# Shaping a minibinder against a FimD/PapC C-terminal domain

An exposed β-strand offers backbone hydrogen bonds, but a partner must also accommodate the side chains around it. On the FimD/PapC C-terminal domain-containing protein of Vitreoscilla massiliensis, these mix greasy groups that favor burial with charged groups that need water or a countercharge.

Target sequence: MAPYSGAAVKVKFETKRGYPVLISLAPEVSLPLGAEVLDENNEVVGMVGQGNQLYVRVSKVQGVLRIANAACKIVYDISDVSEQDQLIRLRGVCRNEEA

Starting 94-residue minibinder: HLKKIKEFVPILFKQSEKNPGIFIAIFDVVYRDDKGIVTVTPTIELLNKNGNVDLSDISDEEVRRKVREGARIALRELLKKGYELSEDFKKSLN

Here is the predicted structure of the unmutated complex.
Amino acid sequence: MAPYSGAAVKVKFETKRGYPVLISLAPEVSLPLGAEVLDENNEVVGMVGQGNQLYVRVSKVQGVLRIANAACKIVYDISDVSEQDQLIRLRGVCRNEEA
Amino acid sequence: HLKKIKEFVPILFKQSEKNPGIFIAIFDVVYRDDKGIVTVTPTIELLNKNGNVDLSDISDEEVRRKVREGARIALRELLKKGYELSEDFKKSLN
């Protein structure tokens, strides 16, 4: 059996405008890899990546995010750093509380 | 207007649930254009050359090779689409 030959079977690109944010959650949190991250309008703004990190694109400098099919809400505020030329890196807290 | 890549990071690497013969690599690519910061998110599907072999049963070295291959494919396609590498990003590759 030959080693991997490198052929990609599908390539897809999605472009989003907005603030690129990486939110790192505590290691104790267990989230499904690839789960959708939703904004307050139930629109998908990102996904859960390796290492409990959320990769999102947000249009507002503050708001609340939810993880699809998980009891996890994250409040974020990037108003002080929204003008950065790079990925905005934050620590987040996964809250499972009544509003 | 120029699309200069600032960051190129892997988001995840996993086996497709629908087709175990496929690995999925997803990357986050941050770039600047004349209107500000934009992201493009390449999704690359790669063959699992050993059929349905579970991801946990392949070596970390092979996983890294597949992620690098996915990254090279994504970057090549972005360059074809008119993206460029920023000087800061070029330095990070070395």

The binder's third strand pairs with the target from Val9 to Lys16, its first two strands cover the surface around target Tyr55, and its first helix meets target Phe13. All structures and effects here are computed predictions, not measurements. A change carries forward only when its variant becomes the best design so far.

## p.Pro42Lys/p.Lys49Pro

Within the binder, p.Pro42Lys/p.Lys49Pro greatly decreases predicted affinity relative to the start. Binder Pro42, in the third strand, rests against target Phe13, while loop residue Lys49 has no stable partner. The variant cannot be placed reliably. A charge beside the aromatic ring or a stiffened loop could be responsible.

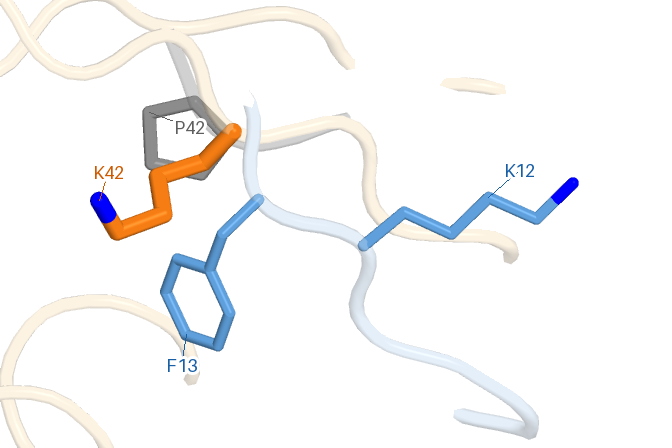
The p.Pro42Lys change, with the old side chain gray, the new one orange, and target Lys12 and Phe13 blue. Dashes in these pictures mark polar contacts in a single prediction; only those that persist from model to model count as bonds in the text.

## p.Ile11Leu/p.Leu78Ile

Predicted engagement of the target by the p.Ile11Leu/p.Leu78Ile variant wanes sharply. In the binder, first-strand Ile11 contacts target Met47 and Tyr55, and helical Leu78 meets target Phe13. No dependable complex emerges. Both swaps preserve hydrophobicity, so side-chain branching may matter at either site.

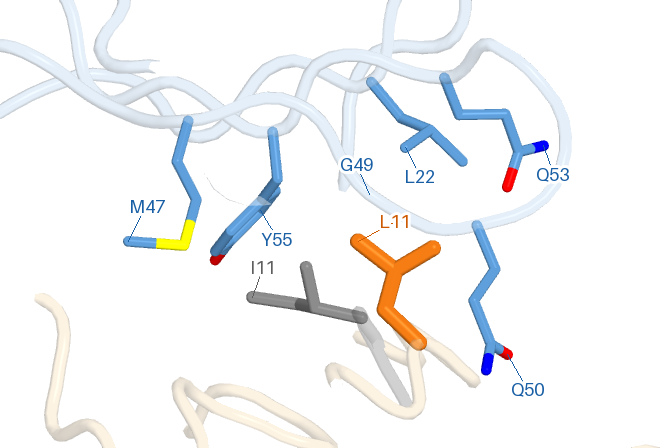
The p.Ile11Leu change beside target Met47, Gln50 and Tyr55.

## p.Asp28Phe

The p.Asp28Phe change greatly weakens predicted binding. Asp28, in the binder's second strand, lies against target Tyr55 and forms a salt bridge with target Arg57. Phenylalanine cannot keep that bridge, and in this background its bulk apparently brings no compensation, leaving the binding arrangement uncertain.

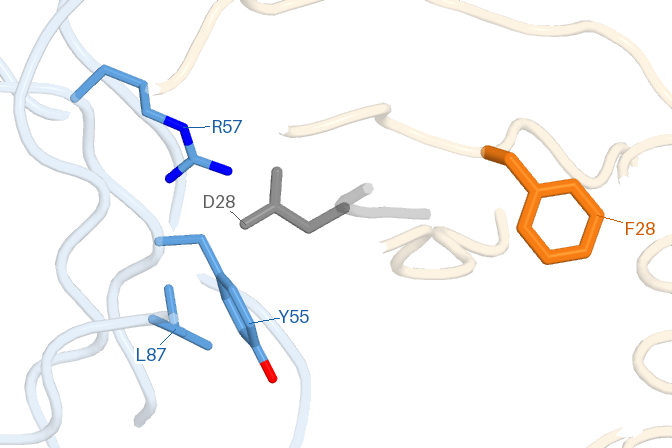
The p.Asp28Phe change overlaid on the earlier complex, near target Tyr55, Arg57 and Leu87.

## p.Val38Gly

Within the binder, p.Val38Gly increases predicted affinity. Third-strand Val38 leans on target Arg17, whereas glycine only grazes target Lys16 and Arg17. Elsewhere, binder Ile22 gains contact with target Val9. Less bulk or greater backbone freedom may let the strand settle. This becomes the best design so far.

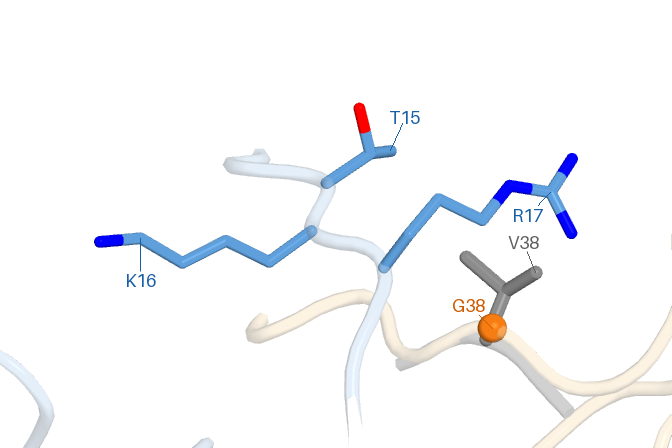
The p.Val38Gly change beside target Thr15, Lys16 and Arg17.

## p.Pro10Phe/p.Asp28Phe/p.Lys35Glu

Modelled engagement by the p.Pro10Phe/p.Asp28Phe/p.Lys35Glu variant persists about unchanged. Binder Phe10 keeps proline's backbone hydrogen bond to target Tyr55 and adds contact with target Gln50. Binder Phe28 trades the salt bridge for packing against target Pro20, Tyr55, Val56 and Leu87, and loop residue Glu35 pairs with target Arg17. Gains and losses may cancel, and the variant is set aside.

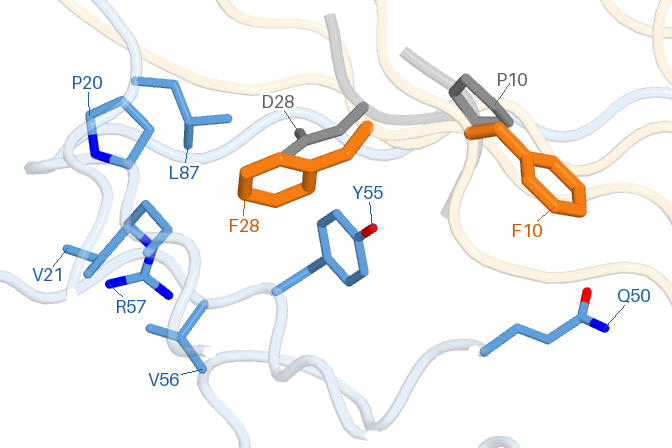
The p.Asp28Phe and p.Pro10Phe changes among target Pro20, Gln50, Tyr55 and Arg57.

## p.Asp28Phe/p.Gly38Val/p.Arg64Glu

The p.Asp28Phe/p.Gly38Val/p.Arg64Glu combination severely weakens predicted binding. Binder Arg64, in the first helix, has no lasting target contact. The other changes recreate the earlier pairing of Phe28 with Val38, which again yields no reliable complex, suggesting that Phe28 depends on its context.

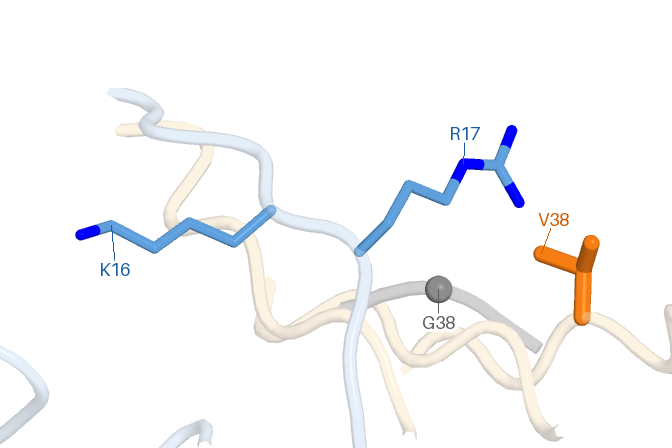
The p.Gly38Val change overlaid on the earlier complex, near target Lys16 and Arg17.

## p.Glu7Asp/p.Val9Leu/p.Ile11Tyr

Within the binder's first strand, p.Glu7Asp/p.Val9Leu/p.Ile11Tyr greatly decreases predicted affinity. Binder Glu7 forms a salt bridge with target Arg89, Val9 skims target Tyr55, and Ile11 fits against target Met47 and Tyr55. The new contacts are unresolved, but aspartate may reach too short, or tyrosine may crowd its site.

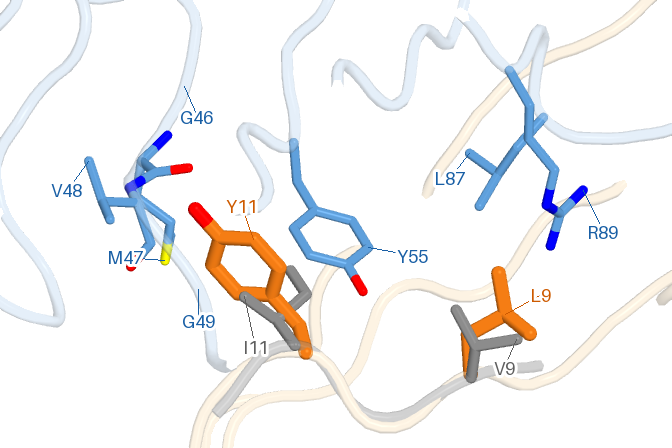
The p.Ile11Tyr and p.Val9Leu changes overlaid on the earlier complex, near target Met47, Tyr55 and Arg89.

## p.Pro10Phe/p.Asp28Phe/p.Pro42Ile

Predicted engagement by the p.Pro10Phe/p.Asp28Phe/p.Pro42Ile variant intensifies. Both phenylalanines repeat their earlier contacts, and binder Ile42 replaces proline against target Phe13. Isoleucine generally suits a β-strand better than proline does.

Comparison with p.Pro10Phe/p.Asp28Phe/p.Lys35Glu points toward Ile42, although the two variants also differ at binder position 35. All three changes join Gly38 in the best design so far.

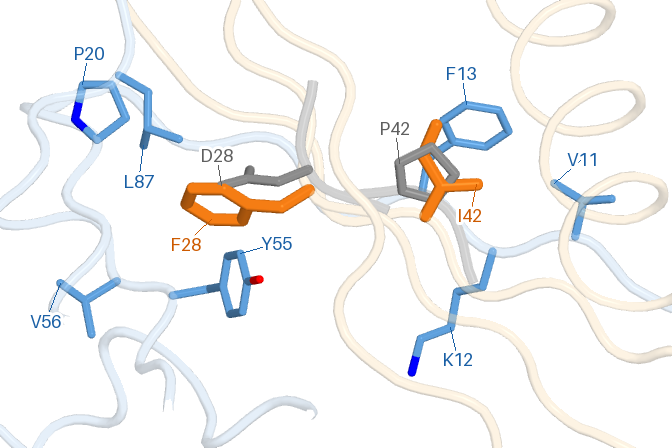
The p.Asp28Phe and p.Pro42Ile changes with target Phe13, Pro20 and Tyr55.

## p.Glu7Leu/p.Gly38Asp/p.Ile44Val

The p.Glu7Leu/p.Gly38Asp/p.Ile44Val combination greatly weakens computed binding. Binder Leu7 still meets target Leu87 but loses the bridge to target Arg89. Binder Asp38 presses against target Arg17, and Val44 retains contact with target Val11. Losing either the charge pair or glycine's freedom could contribute, as could the smaller valine.

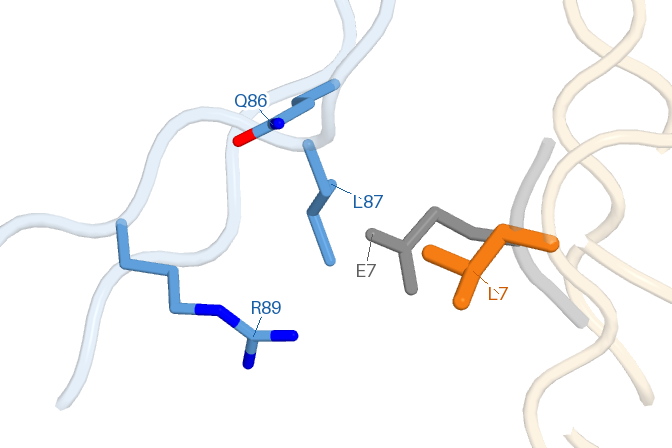
The p.Glu7Leu change beside target Gln86, Leu87 and Arg89.

## p.Glu77Asp

Within the binder, p.Glu77Asp does not appreciably alter predicted affinity. Either side chain reaches target Phe13 from the first helix, so this contact seems to tolerate shortening. The change is not kept.

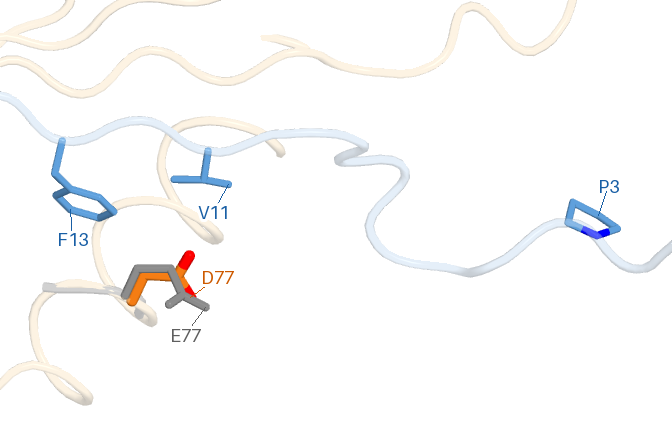
The p.Glu77Asp change near target Pro3, Val11 and Phe13.

## p.Val9Leu/p.Glu69Asn

Engagement by the p.Val9Leu/p.Glu69Asn variant is predicted to intensify. Binder Leu9 keeps valine's contact with target Tyr55, perhaps filling the space better. In the binder's first helix, Glu69 only brushes target Ser5 and Ala7, whereas Asn69 hydrogen-bonds to the backbone of target Gly6. Either change may help, and both enter the best design so far.

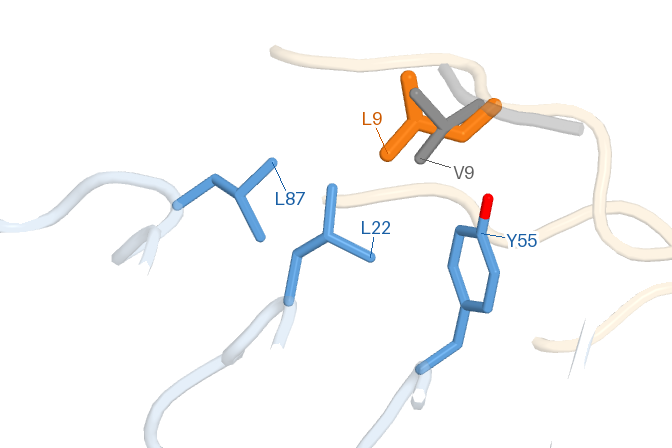
The p.Val9Leu change beside target Leu22, Tyr55 and Leu87.

## p.Glu7Lys/p.Gly38Ser/p.Glu77Gln

The p.Glu7Lys/p.Gly38Ser/p.Glu77Gln combination weakens predicted binding. Charge reversal at binder position 7 removes the bridge to target Arg89. Binder Ser38 gains a hydrogen bond to target Arg17, and Gln77 touches target Val11 as well as Phe13. These additions apparently cannot offset losing the bridge, the glycine, or both.

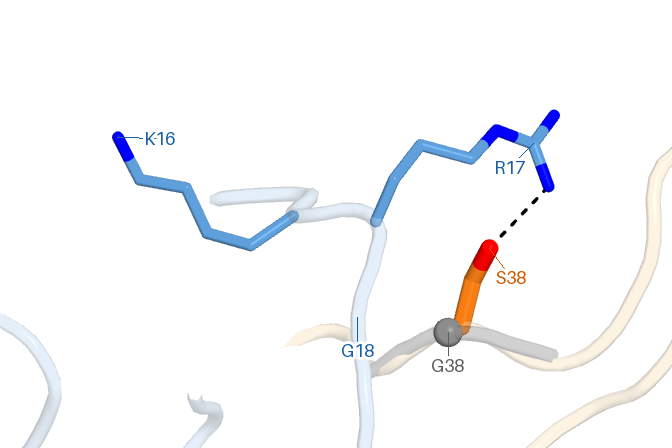
The p.Gly38Ser change beside target Lys16, Arg17 and Gly18.

## p.Lys35Asp/p.Val40Ile/p.Ile42Pro

Within the binder, p.Lys35Asp/p.Val40Ile/p.Ile42Pro sharply decreases expected affinity. Beforehand, binder Lys35 grazes target Arg17, while Val40 and Ile42 both contact target Phe13. The variant has no trustworthy placement. Restoring proline may disturb the paired strand, but its effect is not isolated.

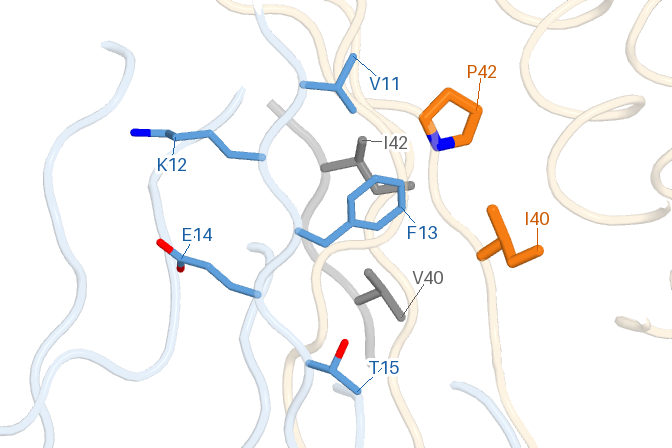
The p.Ile42Pro and p.Val40Ile changes overlaid on the earlier complex, along target Val11 to Thr15.

## p.Ile73Leu

Predicted engagement by the p.Ile73Leu variant stays about the same. Binder Ile73 sits against target Ala8 from the first helix, while leucine only skims target Ala8 and Val11. Close packing here seems dispensable. Isoleucine stays.

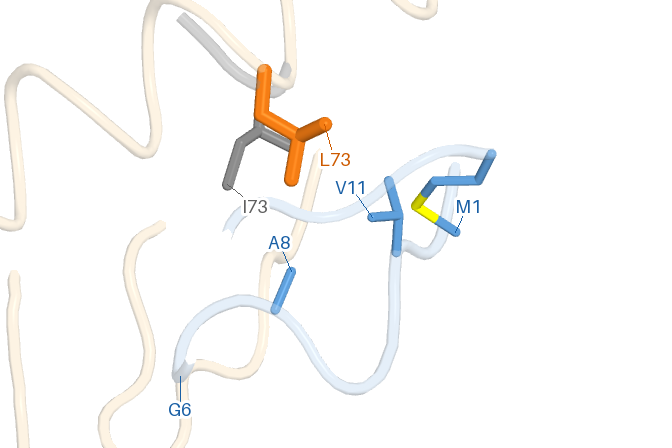
The p.Ile73Leu change near target Gly6, Ala8 and Val11.

## p.Leu47Glu/p.Lys66Ile/p.Ser92Arg

The p.Leu47Glu/p.Lys66Ile/p.Ser92Arg combination leaves predicted binding essentially unchanged. Binder Glu47 preserves leucine's backbone pairing with target Ala7, which may explain the tolerance, and adds contact with target Val9. In the binder's helices, Ile66 scarcely reaches target Ser5 and position 92 still lacks a steady partner. None is carried forward.

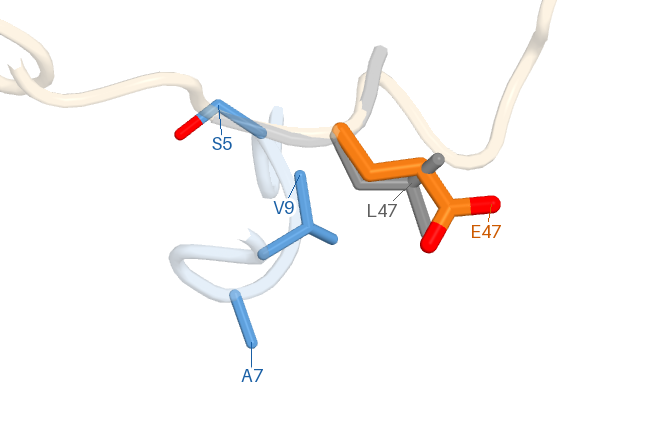
The p.Leu47Glu change beside target Ser5, Ala7 and Val9.

## p.Tyr83Ser

Within the binder, p.Tyr83Ser decreases predicted affinity. Loop residue Tyr83 makes only glancing contact with target Thr15, which serine loses. That hardly explains the result, though the ring might support the binder's own fold.

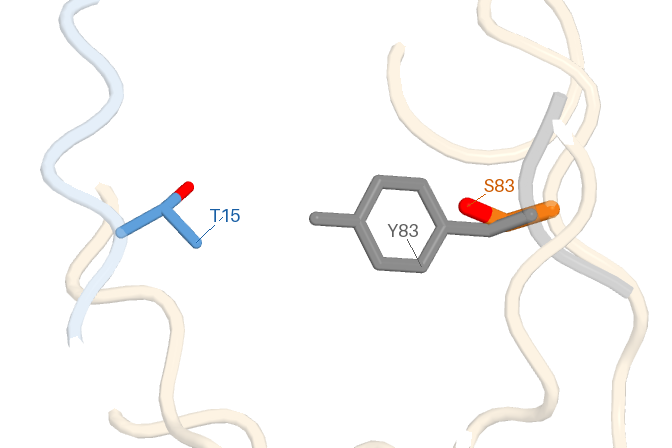
The p.Tyr83Ser change near target Thr15.

## p.Ile26Met/p.Val30Leu/p.Glu45Val

Modelled engagement by the p.Ile26Met/p.Val30Leu/p.Glu45Val variant wanes steeply. In the binder's second strand, Met26 still meets target Met47, and Leu30 still meets target Pro20 and Leu87. Third-strand Val45 keeps its backbone pairing but removes a negative charge beside target Lys10. Binder Ile37 also loses its backbone bond to target Gly18. No single cause stands out from these contacts.

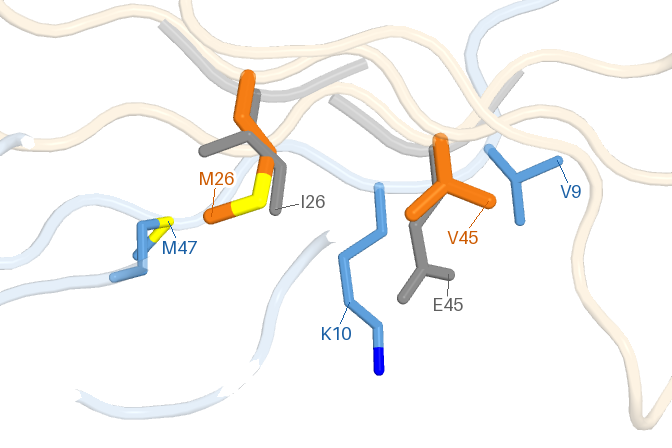
The p.Glu45Val and p.Ile26Met changes with target Val9, Lys10 and Met47.

## p.Gly36Ala

The p.Gly36Ala change greatly weakens predicted binding. Gly36 begins the binder's third strand, and its backbone hydrogen-bonds to target Arg17. With alanine, no convincing complex forms. The site may require backbone angles that favor glycine, or lack room for a methyl group.

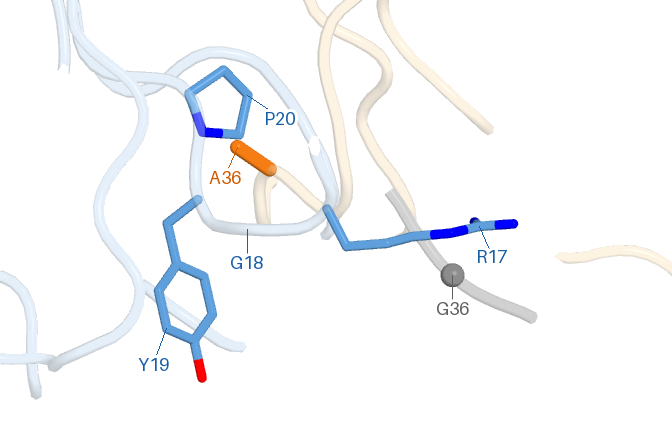
The p.Gly36Ala change overlaid on the earlier complex, near target Arg17 to Pro20.

## What this target wants from a binder

The best design overall carries p.Val9Leu/p.Pro10Phe/p.Asp28Phe/p.Val38Gly/p.Pro42Ile/p.Glu69Asn. It is predicted to bind far better than the start, through a confidently modelled interface.

Final sequence: HLKKIKEFLFILFKQSEKNPGIFIAIFFVVYRDDKGIGTVTITIELLNKNGNVDLSDISDEEVRRKVRNGARIALRELLKKGYELSEDFKKSLN

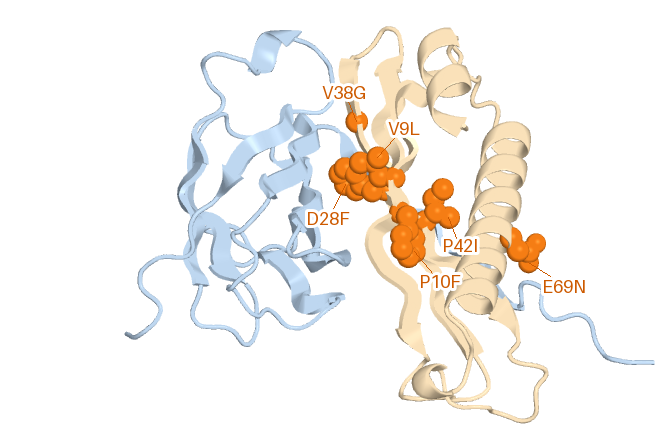
The whole final complex, with the target pale blue, the binder pale orange, and side chains that differ from the start as orange spheres.

The predictions favor a third strand that pairs with the target backbone from Ala7 to Gly18. On the binder, this goes with glycine at positions 36 and 38, followed by hydrophobic Val40, Ile42 and Ile44 over target Phe13 and Val11. From the helix, binder Leu78 also meets target Phe13, and Asn69 offers an amide to the target backbone.

Around target Pro20, Met47, Gln50 and Tyr55, they favor a nonpolar surface of binder Leu9, Phe10, Ile11, Ile26, Phe28 and Val30, with Phe28 faring well only in variants that also carry Phe10 and Gly38. Binder Glu7, Arg32 and Asp33 supply countercharges to target Arg89, Asp85 and Arg17, respectively.

The predictions tolerate conservative swaps at binder positions 73 and 77, but argue against adding side chains at either glycine or trimming Tyr83 to serine. They also disfavor replacing binder Glu7 or Ile11, and introducing lysine or proline at position 42, although that evidence comes only from combined changes.